Minibinder design against a fungal cytochrome b5-like protein

The target is a cytochrome b5-like heme/steroid binding domain-containing protein from Ascomycota, and the sequence used here may be a single domain of it.

Target sequence: MSDAQKPERTRPRFAPKEPIELDPPQSTPISREFLAQCNGAEGSQQGNRLLIAIRGKVFDVTRNQDAYGPGKGYNIFCGSEASRALALTSLERKDVEGDLEGKLDDLTPEQIQTLVDWETFFGYRYNVVGLLEGSAFL

The site combines helices and loops. The helices supply the aromatic residues Y68, F77, W118 and F121, along with A67 and the charged D66, E110, D117 and R125. The loops contribute a stretch from R11 to I20 that includes F14, as well as R63, N64, G73, Y74, Y126 and the segment from T89 to L91. The binder is a 71-residue minibinder. All structures are predicted, and every change in binding is judged by computation, with no laboratory measurement.

Starting binder: QERADMLEDFRDFFEMFADRASEERILRAFAFALAFFRGSRRYARYARVLERMEENPGRAAEIFREFLREV

Modelled complex:
Amino acid sequence: MSDAQKPERTRPRFAPKEPIELDPPQSTPISREFLAQCNGAEGSQQGNRLLIAIRGKVFDVTRNQDAYGPGKGYNIFCGSEASRALALTSLERKDVEGDLEGKLDDLTPEQIQTLVDWETFFGYRYNVVGLLEGSAFL
Amino acid sequence: QERADMLEDFRDFFEMFADRASEERILRAFAFALAFFRGSRRYARYARVLERMEENPGRAAEIFREFLREV
């Protein structure tokens, strides 16, 4: 038996220790073409933005260059609808490329819960700057 | 700062299902989290932890919990 009972978490699940002040969520339509430009690529029209779509909500992760910037481990999600990759806990390009929205039929309930948990995690940390046009999730 | 908060959140996230997760899922989750440290001085140390987990079938959760206590 452990030396002490672990206290229950006093903050909501996935909330950061220090609350992050966020803008009200926006419902501005965002095209897939615009989203695709928001991956930090040099020479891109929108290369100063890092955007990730999760279940159709477009999160602005630009403030976290260390995780999402060019050459960083999570940059692969930027410019993409990342729901499938997050559900699968995958960094494989095939799980973020193409039109993968709504292609979650083969996932277990646990994998779907993982996706929902990631969306909650992002919701505490990053502004929602719009909604992905034509998203099957919306 | 952000990396430290993120690792703590991954620890909490992983611990909530580590006893119930298959070894494959534990390894996948660790490899996913390891990508956060790509390009840092810590990457080699953390990649060695993943290698230890892979080299010791059946002990992945134990090794991961040791890692979490050290971080």

At the outset, most of the binder's contact comes from its second helix. Binder F32 lies among target Y74, F77, T89, S90, L91 and W118, with a backbone hydrogen bond to Y74. Binder A35 rests against target G73 and Y74, F36 against target A67 and Y74, and R28 against target T89. Binder E8, D9 and R25 form salt bridges with target K17, R125 and E110, respectively. Each design is built on the best one so far, the incumbent, and compared with it.

The first design, E23A, scores level with the starting binder. Position 23 is in the binder's second helix, but neither glutamate nor alanine keeps up a contact with the target, so the lost charge has no evident partner to miss. The starting binder remains the incumbent.

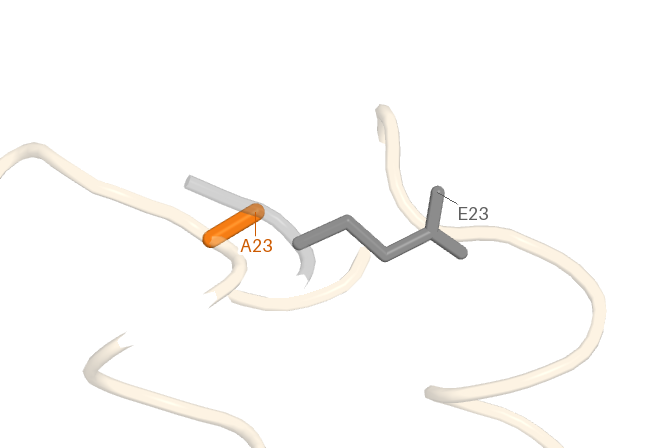
Binder replacement E23A, with no target residue near enough to draw; in the close-ups, old side chains are gray, new ones orange and target residues blue. Only one of the repeated predictions is pictured each time, with dashes for its possible hydrogen bonds; the discussion ignores those that don't recur across predictions.

R3S/A47R is predicted to be harmless, with no gain, and is not kept. Binder position 3 lies in the opening loop and position 47 in the third helix. Neither engages the target before or after, which probably explains why removing one arginine and adding another matters so little.

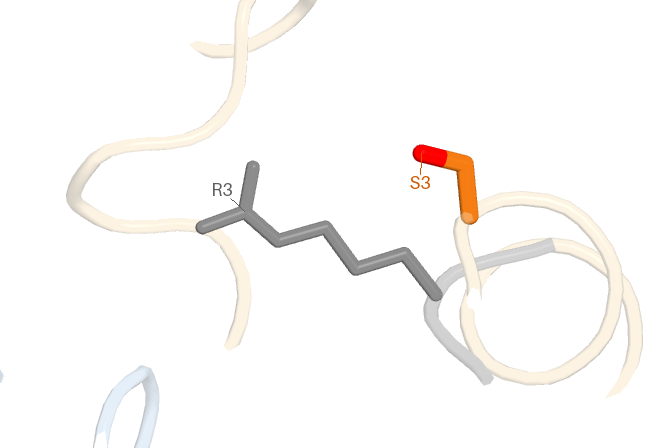
R3S, with the old binder laid onto the new pose and no target residue within drawing range.

With E15D, predicted binding is essentially unchanged. The glutamate in the binder's first helix has no lasting partner, and the shorter aspartate only grazes target R13. The charges are complementary, but no salt bridge forms. The incumbent stands.

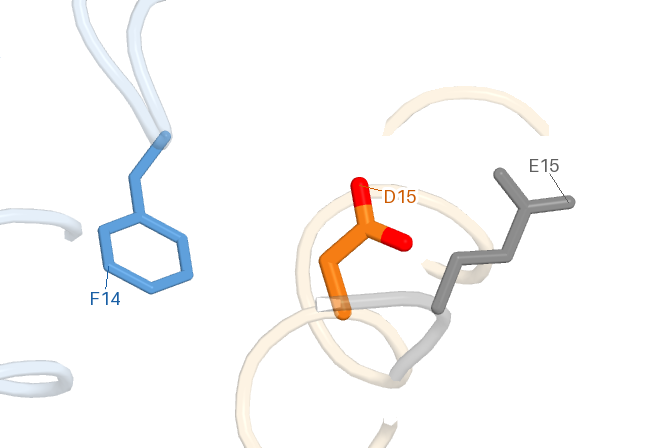
E15D near target F14, with the old binder laid onto the new pose.

M6N/D9Y/D12Y/E15D also scores about the same as the incumbent. In the binder's opening loop, N6 loses the methionine's faint contact with target N64, while Y9 gives up the salt bridge to target R125, stays against F121 and reaches Y74. In the first helix, Y12 gains a contact with target F14, and D15 again brushes R13. The added aromatic packing may offset the lost charge pair, although the effects cannot be separated. None of these replacements is kept.

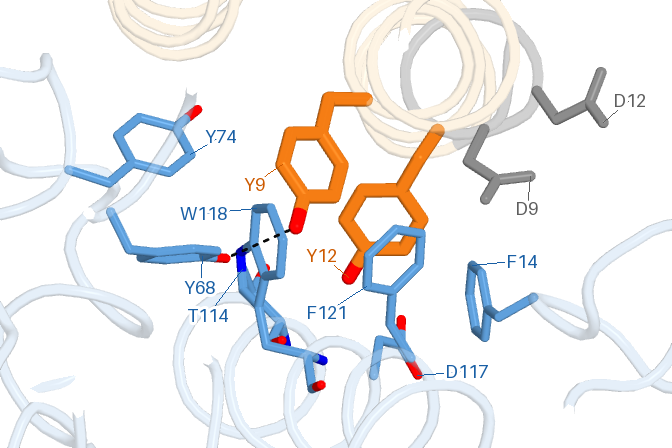
D12Y and D9Y among target residues including F14, Y74, W118 and F121.

E2P/F36Y is predicted to boost binding, and it becomes the incumbent. Binder position 2, in the opening loop, has no stable contact as either residue. In the second helix, Y36 keeps the phenylalanine's contacts with target A67 and Y74 and adds a hydroxyl that could serve a polar neighbor. Binder F13 also comes to rest against target F121. Better seating of the first helix may contribute, but neither replacement can be credited alone.

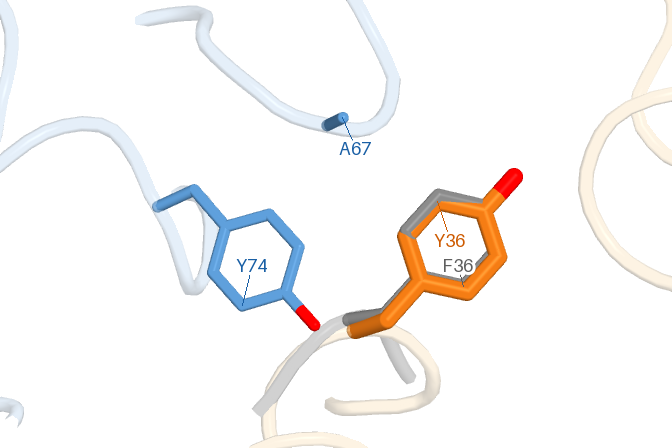
F36Y beside target A67 and Y74.

The design E8A/M16K is predicted to be neutral and is set aside. Binder E8, by now only skimming target R11 and K17, becomes an alanine without a partner. In the first helix, K16 exchanges the methionine's packing against target F14 for a salt bridge to D117, but also brings its positive charge close to target R13. Attraction, repulsion and lost packing plausibly cancel.

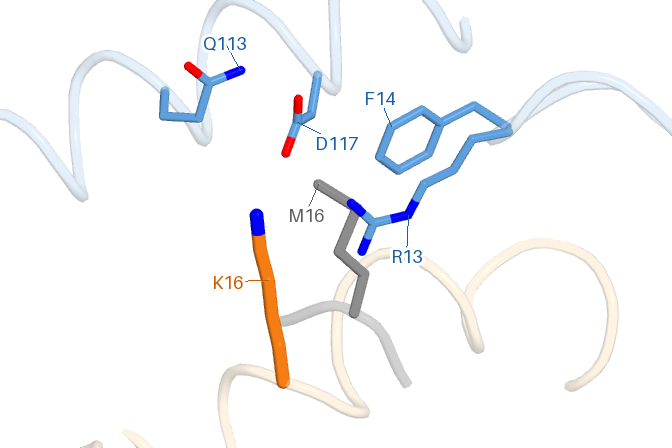
M16K with target R13, F14, Q113 and D117.

F10V/D12S/E15A/M16I scores above the incumbent and takes its place. All four replacements are in the binder's first helix. V10 loses the phenylalanine's contact with target Y74. S12, where aspartate made only glancing contacts, sits against target F14 and hydrogen bonds to R125. A15 also meets target F14 and makes a backbone hydrogen bond to R13. I16 extends the methionine's contact with target F14 to D117, W118 and F121.

Elsewhere, binder F17 reaches target W118, D19 pairs with target R13 and Y36 meets target Y68, while D9 leaves target F121. A reasonable inference is that smaller residues and a branched hydrophobic one together let this helix settle against the aromatic surface.

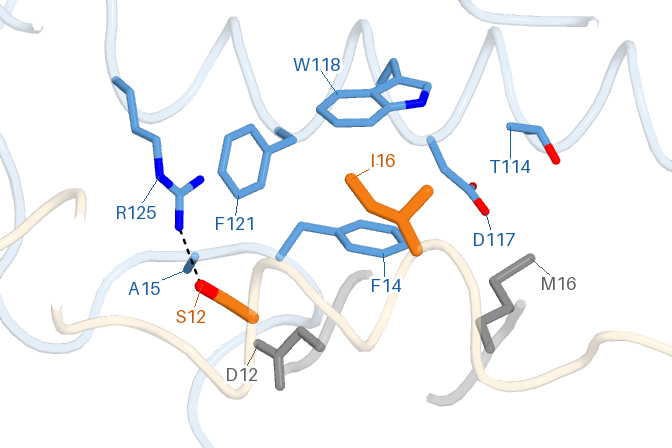
M16I and D12S near target F14, W118, F121 and R125, with the old binder laid onto the new pose.

S12M/A35R is predicted to be very harmful and is discarded. The complex can no longer be placed with confidence, so its new contacts are unknown. In the incumbent, binder S12 hydrogen bonds to target R125, which a methionine side chain cannot do well, and A35 fits against target G73 and Y74, where arginine may lack room. Either could be responsible, though tyrosine was tolerated at position 12 in an earlier background, so bulk there is not a sufficient explanation.

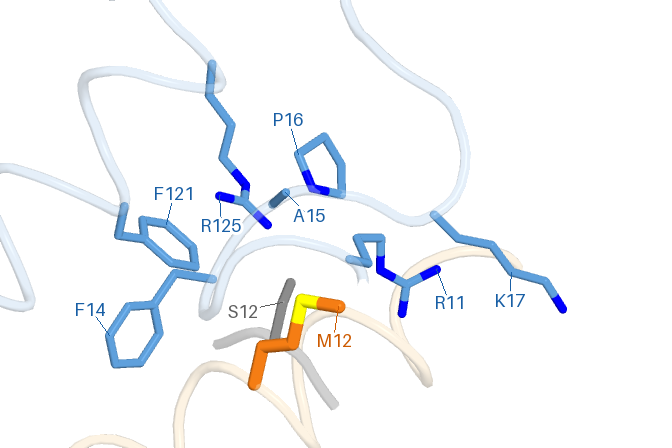
S12M among target residues including F14, P16, F121 and R125.

On its own, F13Q scores far below the incumbent and is dropped. Binder F13, in the first helix, lies against target Y74, W118 and F121. Glutamine reaches the same residues and even hydrogen bonds to Y74. Binder E8 gains contacts with target R11 and K17, and D9 with target F121, while Y36 loses target Y68. The additions do not compensate, probably because a polar amide is costly to bury among aromatic rings and fills the space less well than a phenyl group.

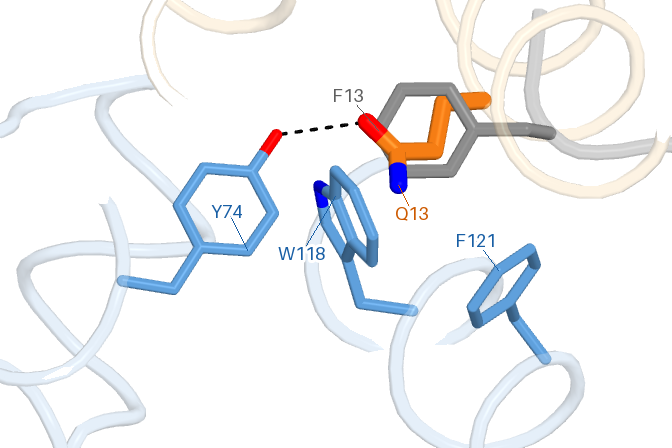
F13Q against target Y74, W118 and F121.

D5E is predicted to diminish binding, so the aspartate stays. In the binder's opening loop, D5 only brushes target E18, whereas the longer glutamate forms a salt bridge with target R63. Binder S12 gains contact with target F121, and R20 with target E110, but S12 loses its hydrogen bond to target R125. The new charge pair may draw the neighboring helix out of a more favorable position.

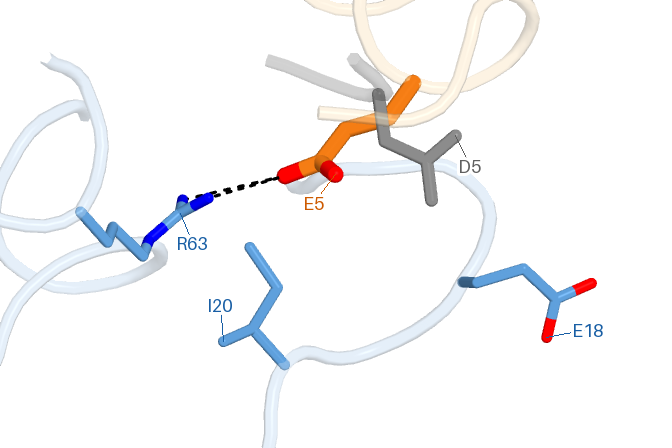
D5E with target E18, I20 and R63.

For R3H/D9T/R11M/Y36F, predicted binding falls sharply, and the incumbent is retained. No reliable arrangement of the complex emerges, leaving only the old contacts as a guide. Binder R3 grazes target R63 and D66, and binder R11 has no regular partner. D9 holds a salt bridge to target R125 and a hydrogen bond to the backbone of K17, while Y36 now hydrogen bonds to target N64. Threonine removes the charge and phenylalanine the hydroxyl. Those losses are plausible causes, but earlier designs managed without each, and neither is isolated here.

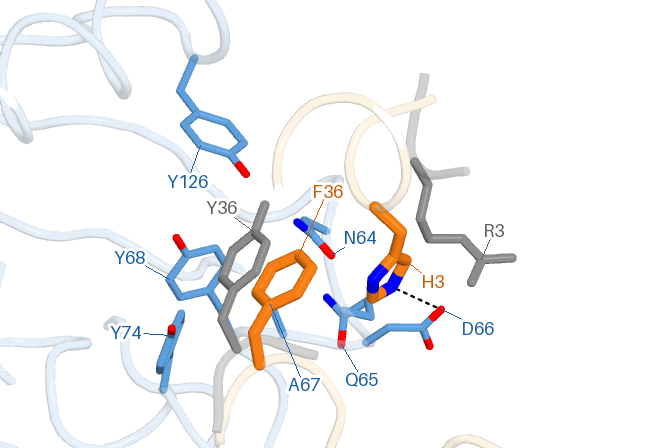
Y36F and R3H near target N64, D66, A67, Y68 and Y74.

A31R scores far above the incumbent and is carried forward. Position 31, in the binder's second helix, has no persistent target contact as alanine or arginine. The gains appear nearby: binder R20 hydrogen bonds to target T89, and R28 to the backbone of target L88 and T89. The new arginine may influence how those side chains or the helices sit, but its own contacts do not explain the result.

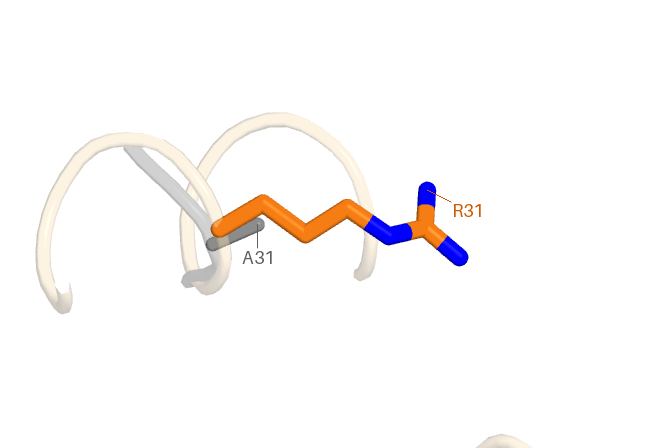
A31R, with no target residue close enough to be shown.

S12A/F13M/I16M/R20S is predicted to be harmful and is not adopted. In the binder's first helix, A12 touches target F14 and F121 but loses the hydrogen bond to R125. M13 and M16 preserve their predecessors' aromatic neighbors, and M16 adds target D117. In the following loop, S20 loses the arginine's hydrogen bonds to target T89 and T114. Binder M6 leaves target N64, R125 and Y126 for D66, while E8 gains target P16 and K17. Lost hydrogen bonds and more flexible hydrophobic side chains could both contribute.

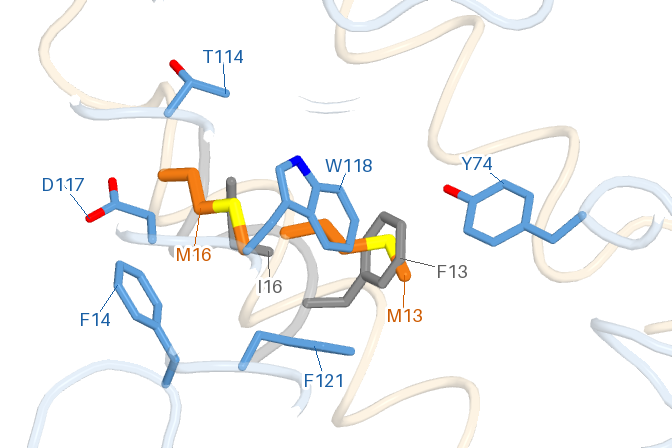
I16M and F13M among target F14, Y74, D117, W118 and F121.

Applied to the incumbent carrying R31, F13Q scores far below it and is rejected. The glutamine still touches target W118 and F121, but this time loses Y74 altogether. Binder M6 lets go of target N64, R125 and Y126, while E8 picks up target R11, P16 and K17. The same result in two backgrounds supports the inference that this position needs a nonpolar side chain.

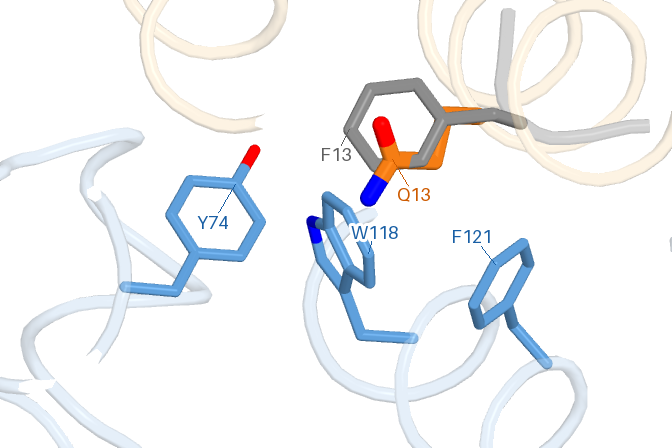
F13Q with target Y74, W118 and F121.

R3S/L7I/A15E/N56E is predicted to diminish binding greatly, leaving the incumbent in place. In the binder's opening loop, S3 loses a slight contact with target R63, and I7 loses the leucine's contact with target D66. Binder E15 keeps the backbone hydrogen bond to target R13 but no longer rests against F14. Loop position 56 stays out of contact. The whole binder shifts, with M6 leaving target N64, R125 and Y126 as E8 gains target R11 and K17 and D9 gains target F121. Disturbed packing at binder positions 7 and 15 may underlie the shift, though no single cause is established.

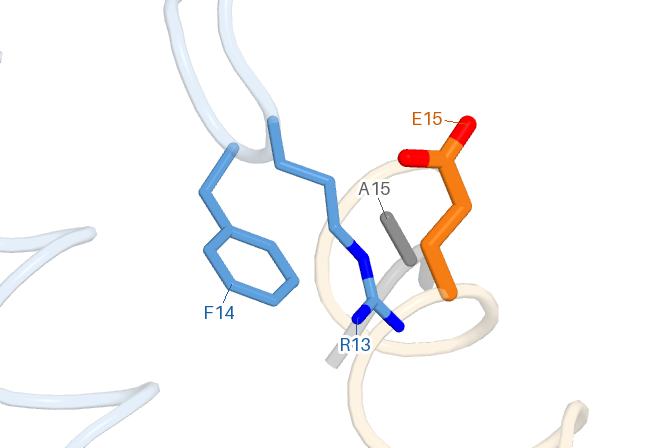
A15E beside target R13 and F14.

R38E makes no appreciable difference to predicted binding and is not kept. The arginine, in the loop after the binder's second helix, has no sustained contact, and glutamate only skirts target K72 and G73. This position seems too peripheral for a charge reversal to matter.

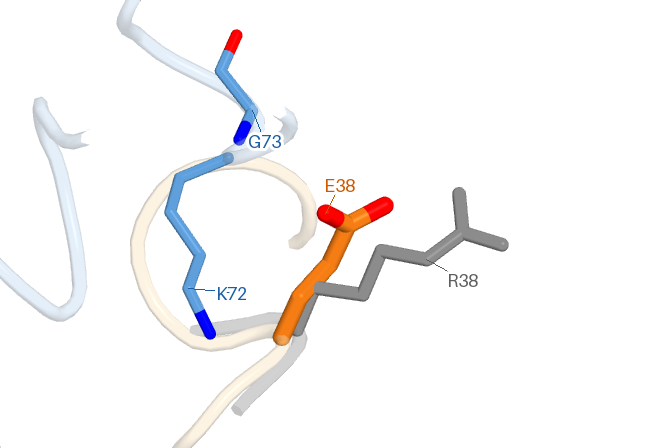
R38E near target K72 and G73.

The best design overall carries E2P/F10V/D12S/E15A/M16I/A31R/F36Y. It scores far above the starting binder, and its interface is predicted with confidence.

Final binder: QPRADMLEDVRSFFAIFADRASEERILRAFRFALAYFRGSRRYARYARVLERMEENPGRAAEIFREFLREV

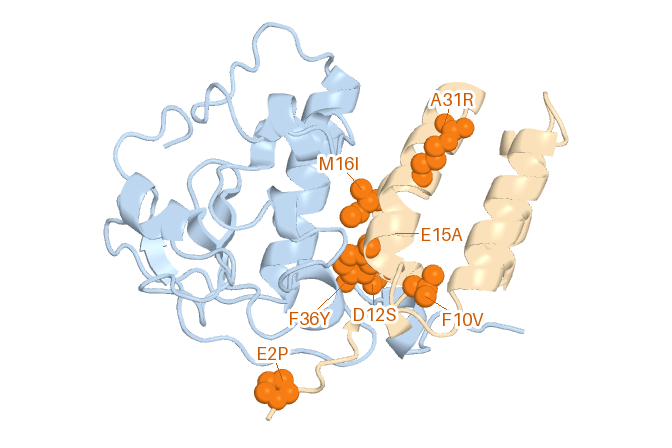
The final complex, with the target in pale blue, the binder in pale orange and side chains that differ from the start as orange spheres.

The predictions favor a binder that covers the target's aromatic surface with hydrophobic side chains from two helices. Binder F13 against target Y74, W118 and F121 is the best-supported requirement, with I16 and F17 extending that packing. Binder F32, between target Y74, F77, L91 and W118, looks central but was never varied. The favored design has small residues at binder positions 12 and 15 beside target F14, and at 35 beside target G73, although their individual contributions are unresolved.

Around this core, the modelled interface uses binder D9 and S12 to engage target R125, D19 for target R13, R25 for target E110, and Y36 for target N64. Binder R20 and R28 hydrogen bond around target T89, and arginine at position 31 is strongly favored despite making no lasting contact itself. In the opening loop, binder M6 lies against target I20, R63, N64, R125 and Y126, and several lower-scoring designs dislodge it.

The predictions argue against glutamine at binder position 13, glutamate at 5, and the combination of methionine at 12 with arginine at 35. They also give little reason to trade packing for charge pairs, since new salt bridges at binder positions 5, 8 and 16 appear in designs that score no better and often worse.